# How do mutations change a minibinder's predicted hold on RimI?

The surface this minibinder covers consists of strands with an exposed backbone edge, the turn between them, and a nearby stretch of loop and helix. It belongs to RimI from Commensalibacter communis, a member of the family of ribosomal protein S18 acetylases and related acetyltransferases.

Target sequence: MPVIHNTKFTIRPLEADNSGLLIDLFVKSIHETANKDYSPEQIKAWSQINPEQWHNKFKELTTWVAITKENFIIGFISLQATHHIEMLYVHPTYQRIGVAAQLLKKLEDQEMIHHIKMLSTDASITAKPFFEKHQFTVVTHQHVYCRGQLLTNFQMKKYF

Starting binder, 64 residues: LEEVLKKLTPEQIKEYTESANRTLDAAEADGGEDDNVIYPIDIPLTDEEAPYWLAILQYLASQR

Co-folded model of the target and the binder:
Amino acid sequence: MPVIHNTKFTIRPLEADNSGLLIDLFVKSIHETANKDYSPEQIKAWSQINPEQWHNKFKELTTWVAITKENFIIGFISLQATHHIEMLYVHPTYQRIGVAAQLLKKLEDQEMIHHIKMLSTDASITAKPFFEKHQFTVVTHQHVYCRGQLLTNFQMKKYF
Amino acid sequence: LEEVLKKLTPEQIKEYTESANRTLDAAEADGGEDDNVIYPIDIPLTDEEAPYWLAILQYLASQR
């Protein structure tokens, strides 16, 4: 397997009108990283996209992207309201080079400016270890219904 | 479904049925099958209980 190290990227905001650029990364990330924790049917339900609803969802989100010098988006984080991480996804080829950590740090730096005491997220089984490493704790183990499937996730919080 | 119901108490069957109907009602109110909304289950379920809840939901959906 090729090792990607020294990939340089910057973090910048993404306008909601450009959220369509994230669909391919979202789908690829789920299919290639979640298959050890979720069934094919669960992955299909989770990764199914209605483009109009995707676009409308991002109007309510604040999004930052990790982008290479070649303008390739390799990760994104989306904040709902002031404190809830709605989405965090990293391109499967660019795993383990600090993309998710830098996206989270960017978001946390914004929240400190706004005097937020807490961040929350609903983490997948796959994402839970990342959030635990970054000082989030599980508040609730829950199940969610999505397009005929049940998905396990974890309500997690981090207090500052 | 019958094997699922054998493993549940009457109280669980009632609770899961009511919860599953609330979830289906919410999904239908959001404009039907094209919505990509995720619905948190409104009762606590363990990993062992969740498949039974889903079986009940799937049966109820087939009756609508």

All structures and binding changes here are computed by a model, not measured. Each design makes one mutation in the parent sequence, meaning the best so far, and only improvements are carried forward.

## I41S

Can you tell me whether I41S improves or worsens binding to the target?

Prediction: It worsens it greatly. In the binder's loop, Ile41 forms a backbone hydrogen bond with target His143 and rests against His143, Val144 and Leu150. With serine, the binder cannot be placed reliably, perhaps because a small polar group leaves this largely nonpolar patch uncovered.

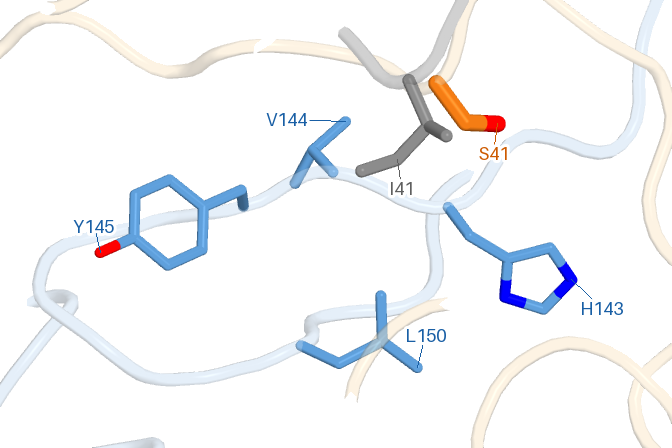
I41S, with the old side chain gray, the new one orange, and target His143, Val144, Tyr145 and Leu150 blue. Throughout, dashed lines are the polar contacts of just the one model drawn; the text counts only contacts that most of the models share.

## L45I

Could you help me understand how L45I affects recognition of the target?

Prediction: Recognition looks essentially the same. The binder's loop residue Leu45 hydrogen-bonds to target His143 through its backbone, whereas isoleucine leans against that histidine, apparently an even exchange.

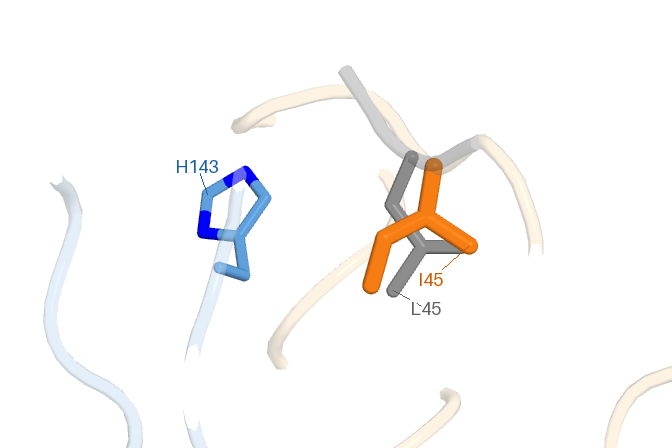
L45I beside target His143.

## I41Y

Would the binder bind better or worse after I41Y?

Prediction: Much worse. No dependable binding arrangement emerges. Tyrosine's long, hydroxyl-tipped ring may not fit where isoleucine nestles among target His143, Val144 and Leu150.

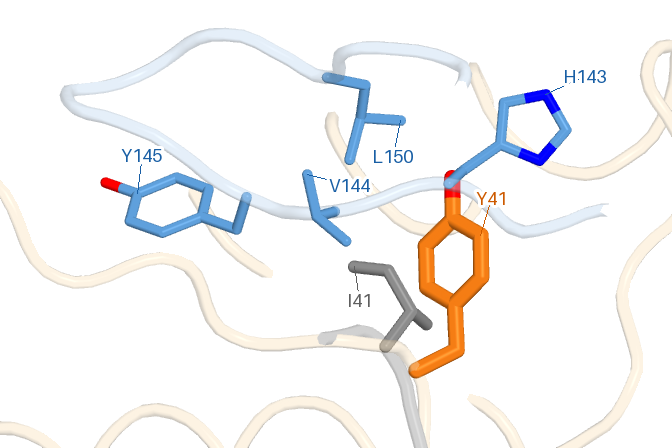
I41Y with target His143, Val144, Tyr145 and Leu150.

## D47Q

Would the D47Q design outcompete the parent sequence for the target?

Prediction: No, plausibly it would lose by a wide margin. Asp47 in the binder's loop hydrogen-bonds to target His141 and His143. Glutamine leaves the binder's placement uncertain, suggesting that these histidines prefer a short, charged carboxylate to a longer, neutral amide.

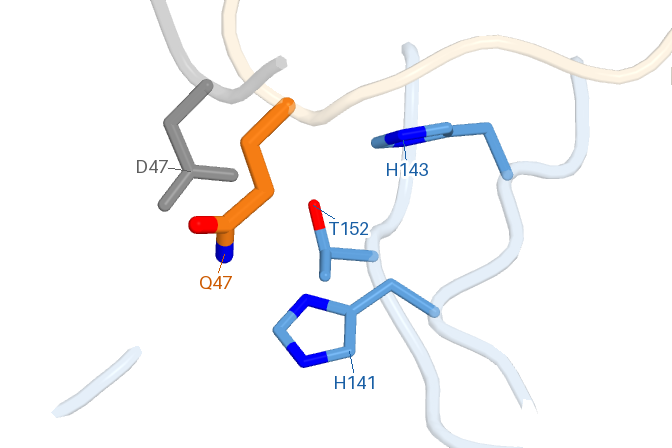
D47Q with target His141, His143 and Thr152.

## I38T

Is I38T a gain, a loss, or neutral for binding?

Prediction: Neutral. At this binder loop position, isoleucine and threonine both lie against target Val144 and Cys146. Both branch close to the backbone, so shape may matter more here than polarity.

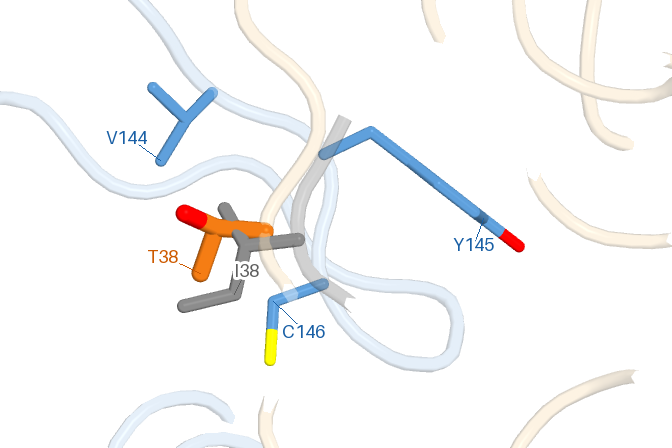
I38T with target Val144, Tyr145 and Cys146.

## A27V

Following A27V, how does the binder compare with the parent sequence?

Prediction: It binds far better. Ala27, in the binder's second helix, has no consistent target contact, while valine reaches target Tyr145. Its extra methyl groups plausibly help bury the ring. Binder Asn36 also gains a hydrogen bond to target Arg147, and binder Asp34 loses its backbone bond to target Gln53. A27V is carried forward.

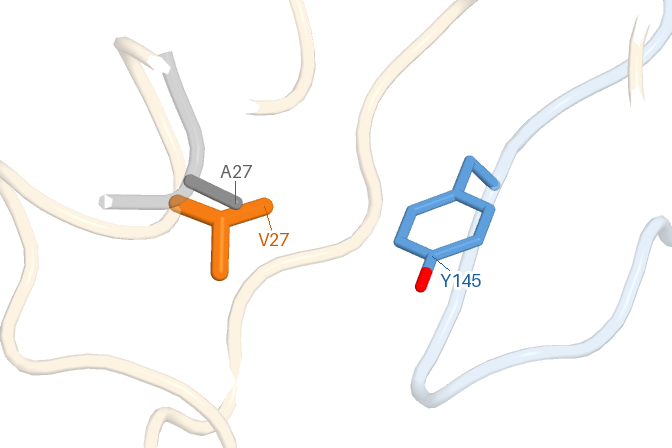
A27V beside target Tyr145.

## I41V

Does I41V improve or worsen binding to the target?

Prediction: Neither; it looks neutral. Valine keeps the backbone bond and packing with target His143 but no longer reaches Val144 or Leu150, and binder Glu33 loses a backbone bond to target Arg147. Covering the histidine with a compact aliphatic group seems sufficient.

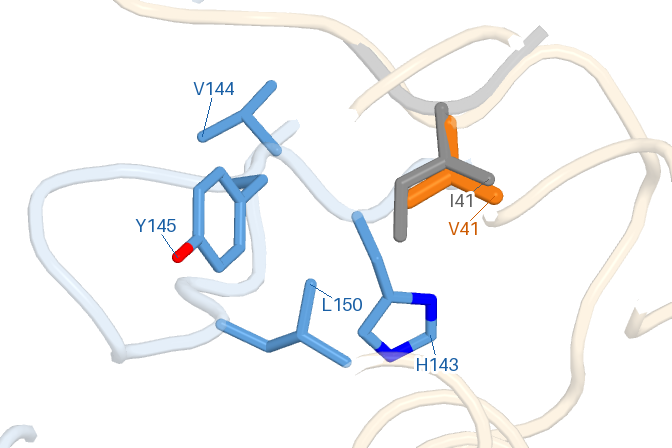
I41V with target His143, Val144, Tyr145 and Leu150.

## D47F

What does D47F do to recognition of the target?

Prediction: Recognition suffers. Phenylalanine lies against target His141, His143 and Thr152, and binder Leu45 gains a backbone bond to target His141. These contacts apparently cannot replace aspartate's hydrogen bonds to both histidines.

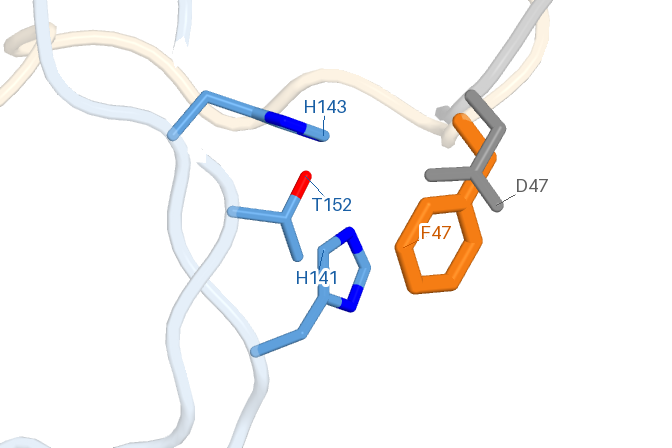
D47F with target His141, His143 and Thr152.

## A61K

Would binding be better or worse after A61K?

Prediction: Better. Ala61, in the binder's third helix, makes no lasting target contact, and lysine only grazes target Tyr145. Elsewhere, binder Glu33 gains hydrogen bonds to the backbone of target Arg147 and Gly148, and binder Asp34 meets target Asn50. However, binder Val27 leaves target Tyr145, and binder Asn36 loses its bonds to target Gln53 and Arg147. The benefit may be indirect, as these exchanges offer no clear cause. A61K joins the parent sequence.

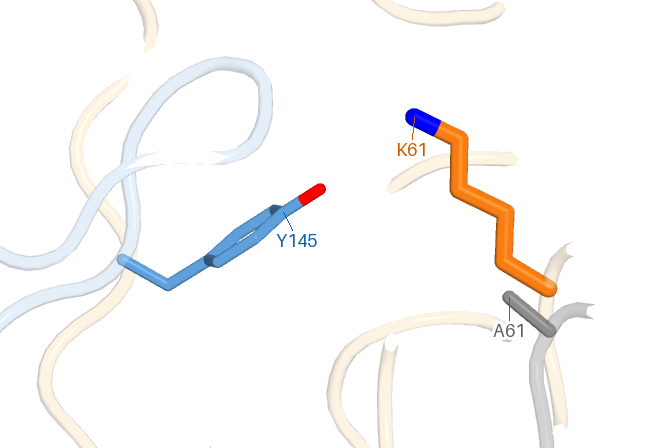
A61K beside target Tyr145.

## L54V

Would the L54V design outcompete the parent sequence?

Prediction: No, it would probably lose heavily. From the binder's third helix, Leu54 touches target Tyr145 and Leu150, while the shorter valine reaches only Leu150. Binder Val27 and Ile41 gain packing, but binder Glu33, Asp34 and Asp35 each lose a contact. Leucine's reach, and its greater comfort in a helix, may keep the interface seated.

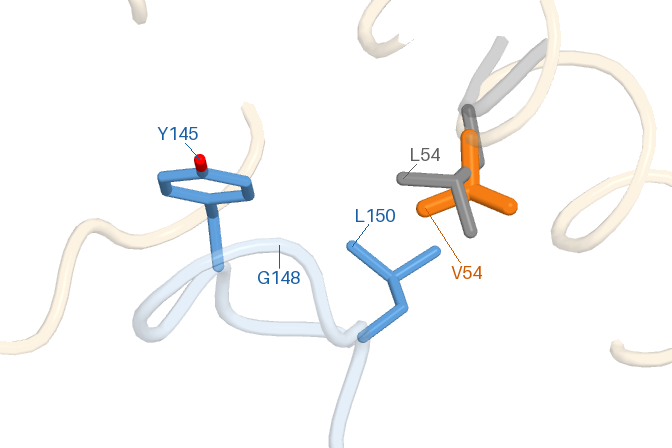
L54V with target Tyr145, Gly148 and Leu150.

## K61Y

Should K61Y be labelled a gain, a loss, or neutral for binding?

Prediction: Loss. Tyrosine gives up lysine's light touch on target Tyr145 and finds no stable partner. Binder Val27 and Asn36 gain contacts while binder Glu33, Asp34 and Asp35 lose some. Lysine's positive charge might support that acidic loop, though the contacts do not establish this.

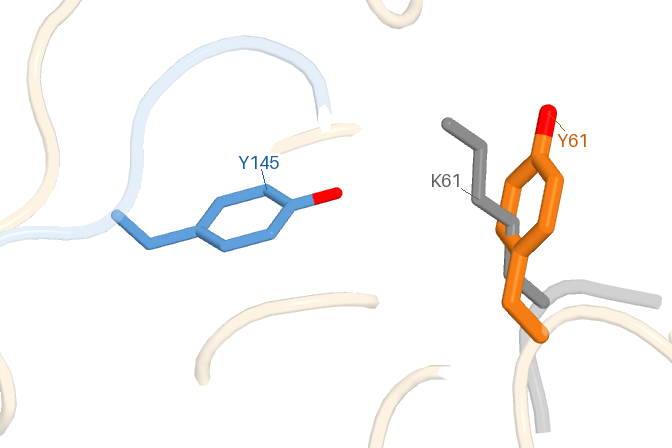
K61Y beside target Tyr145.

## D35S

Following D35S, how does binding compare with that of the parent sequence?

Prediction: The design binds better. Binder Asp35 touches target Asn50 and Gln53 and hydrogen-bonds to the former's backbone. Serine instead bonds to target Gln53 and, through its own backbone, to Arg147. Binder Val27 regains target Tyr145, and binder Asn36 trades target Trp46 for Ile49 and Asn50, although binder Glu33 and Asp34 each lose a contact. A small neutral hydroxyl may let this acidic loop settle more comfortably. D35S is kept.

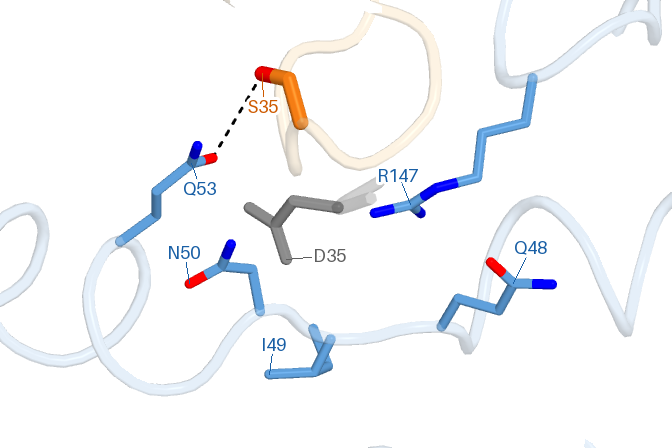
D35S with target Ile49, Asn50, Gln53 and Arg147.

## L45S

Can you tell me whether L45S improves or worsens binding?

Prediction: Neither; it looks neutral. In this parent sequence, Leu45 only brushes target His143. Serine hydrogen-bonds to it, but such a bond may gain little over those both groups could make with water.

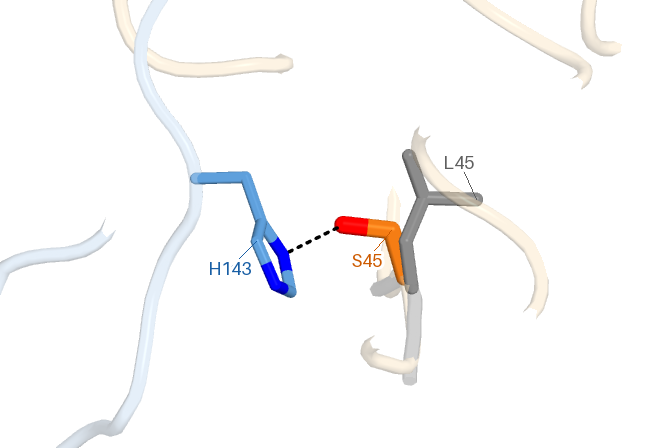
L45S beside target His143.

## E33R

How does E33R affect recognition of the target?

Prediction: Recognition suffers severely. Glu33 in the binder's loop both hugs and hydrogen-bonds to target Tyr145 and Arg147. The new arginine holds no persistent contact, and binder Asp34 and Ser35 lose bonds to target Asn50 and Gln53, respectively. Repulsion from the positively charged target Arg147 is a likely cause.

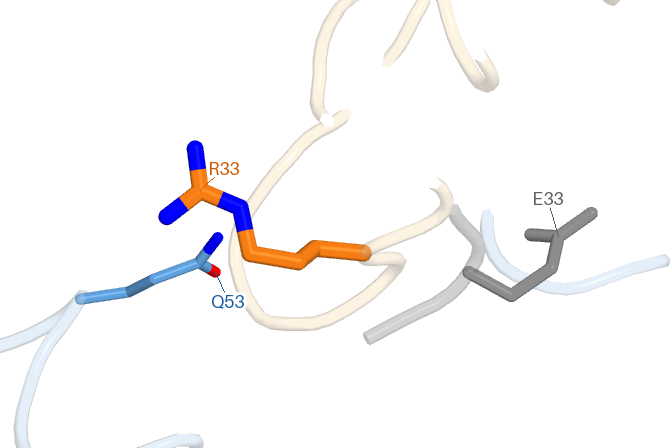
E33R, with the old binder laid onto the new pose and target Gln53 drawn.

## A50H

Would the binder bind better or worse after A50H?

Prediction: Far worse. Ala50, in the binder's third helix, sits against target His143. Histidine keeps that contact and adds target Leu150, so the contacts alone do not explain the loss. The ring may crowd a space suited to a methyl group.

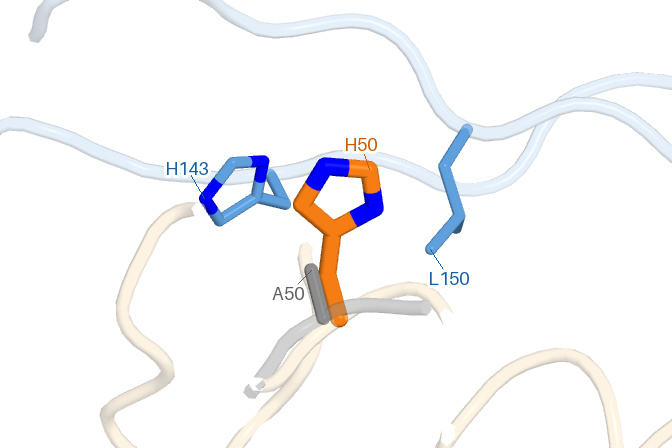
A50H with target His143 and Leu150.

## I41V in the A27V+D35S+A61K background

Would I41V outcompete the present parent sequence?

Prediction: Plausibly not; they look evenly matched. Valine again preserves the backbone bond and packing with target His143 while letting go of Leu150, a contact that seems dispensable at this position.

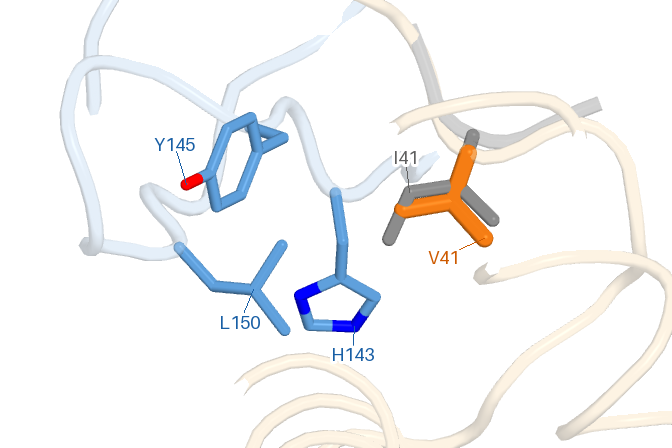
I41V with target His143, Tyr145 and Leu150.

## N36P

Is N36P a gain, a loss, or neutral for binding?

Prediction: Loss. Asn36 in the binder's loop touches target Ile49 and hydrogen-bonds with Asn50, Gln53 and Arg147. Proline merely rests against target Gln53 and Lys57, and binder Glu33 and Asp34 lose backbone bonds to target Arg147. Its rigid ring lacks asparagine's polar amide and probably reshapes the loop.

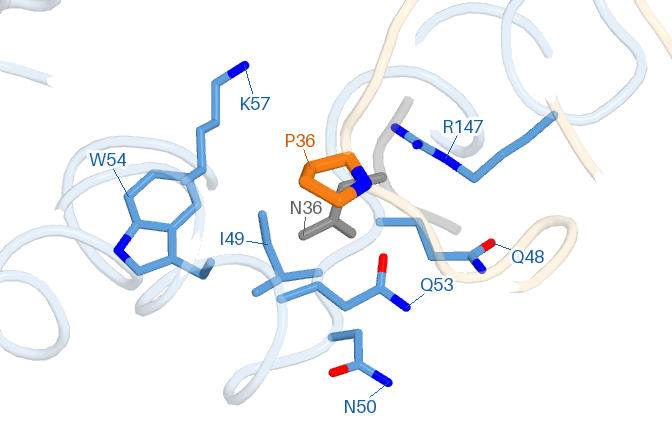
N36P with target Ile49, Asn50, Gln53, Lys57 and Arg147.

## A50Y

Following A50Y, how does the binder compare with the parent sequence?

Prediction: It binds much worse. Tyrosine keeps alanine's contact with target His143, hydrogen-bonds to that residue's backbone and reaches target Leu150, which binder Ile41 no longer touches. As with histidine, bulk seems to cost more than the added contacts repay.

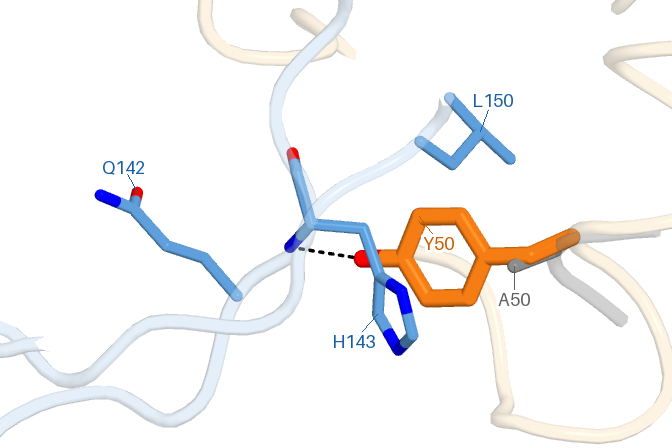
A50Y with target Gln142, His143 and Leu150.

## I41L

Does I41L improve or worsen binding to the target?

Prediction: Neither; it should be similar. Leucine retains isoleucine's backbone bond to target His143 and its packing against His143 and Leu150, so the exact branching appears unimportant.

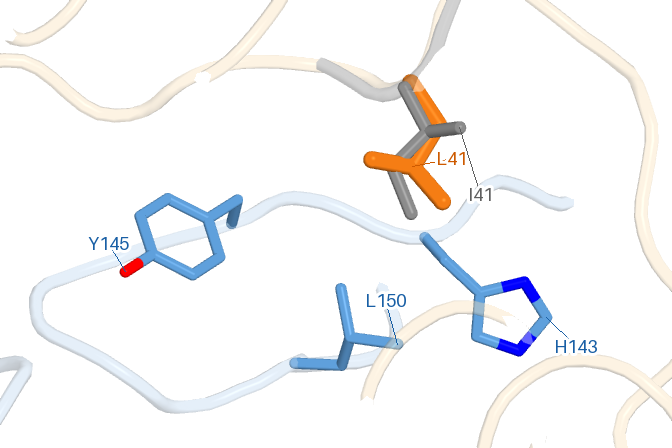
I41L with target His143, Tyr145 and Leu150.

## Which design comes out ahead?

The best design is A27V+D35S+A61K. It is predicted to bind far better than the start, and its interface is modelled with confidence.

Final sequence: LEEVLKKLTPEQIKEYTESANRTLDAVEADGGEDSNVIYPIDIPLTDEEAPYWLAILQYLKSQR

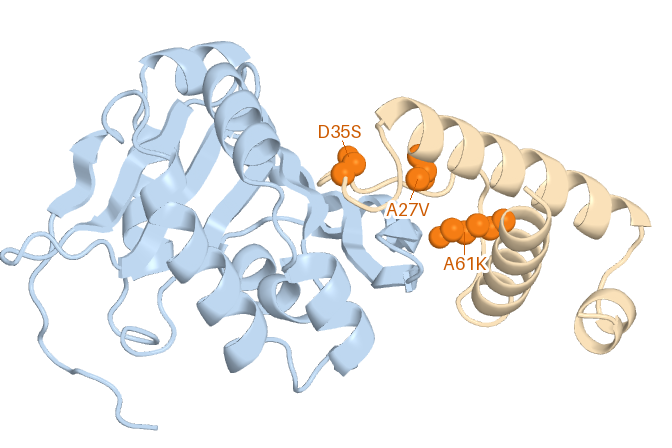
The final complex, with the target pale blue, the binder pale orange and the side chains of A27V+D35S+A61K as orange spheres.

## What does this target want from a binder?

The predictions favor a binder that pairs its backbone with the target's strand, Tyr39 with target Tyr145 and Ile41 with target His143. Binder Thr23, Val27, Tyr39, Trp53, Leu54 and Leu57 surround target Tyr145, and reach seems to matter: valine is preferred to alanine at 27, and leucine to valine at 54.

Near the target's histidines, the binder does best with a medium aliphatic side chain at 41 (isoleucine, valine or leucine), aspartate at 47 and a small alanine at 50. Facing target Asn50, Gln53 and Arg147, the favored binder loop is polar, with Glu33, Ser35 and Asn36 supplying hydrogen bonds. Lysine is preferred at binder position 61, perhaps indirectly, while 38 and 45 tolerate the substitutions tried.

The predictions argue against serine or tyrosine at binder position 41, glutamine or phenylalanine at 47, bulky rings at 50, charge reversal at 33, proline at 36 and tyrosine in place of Lys61.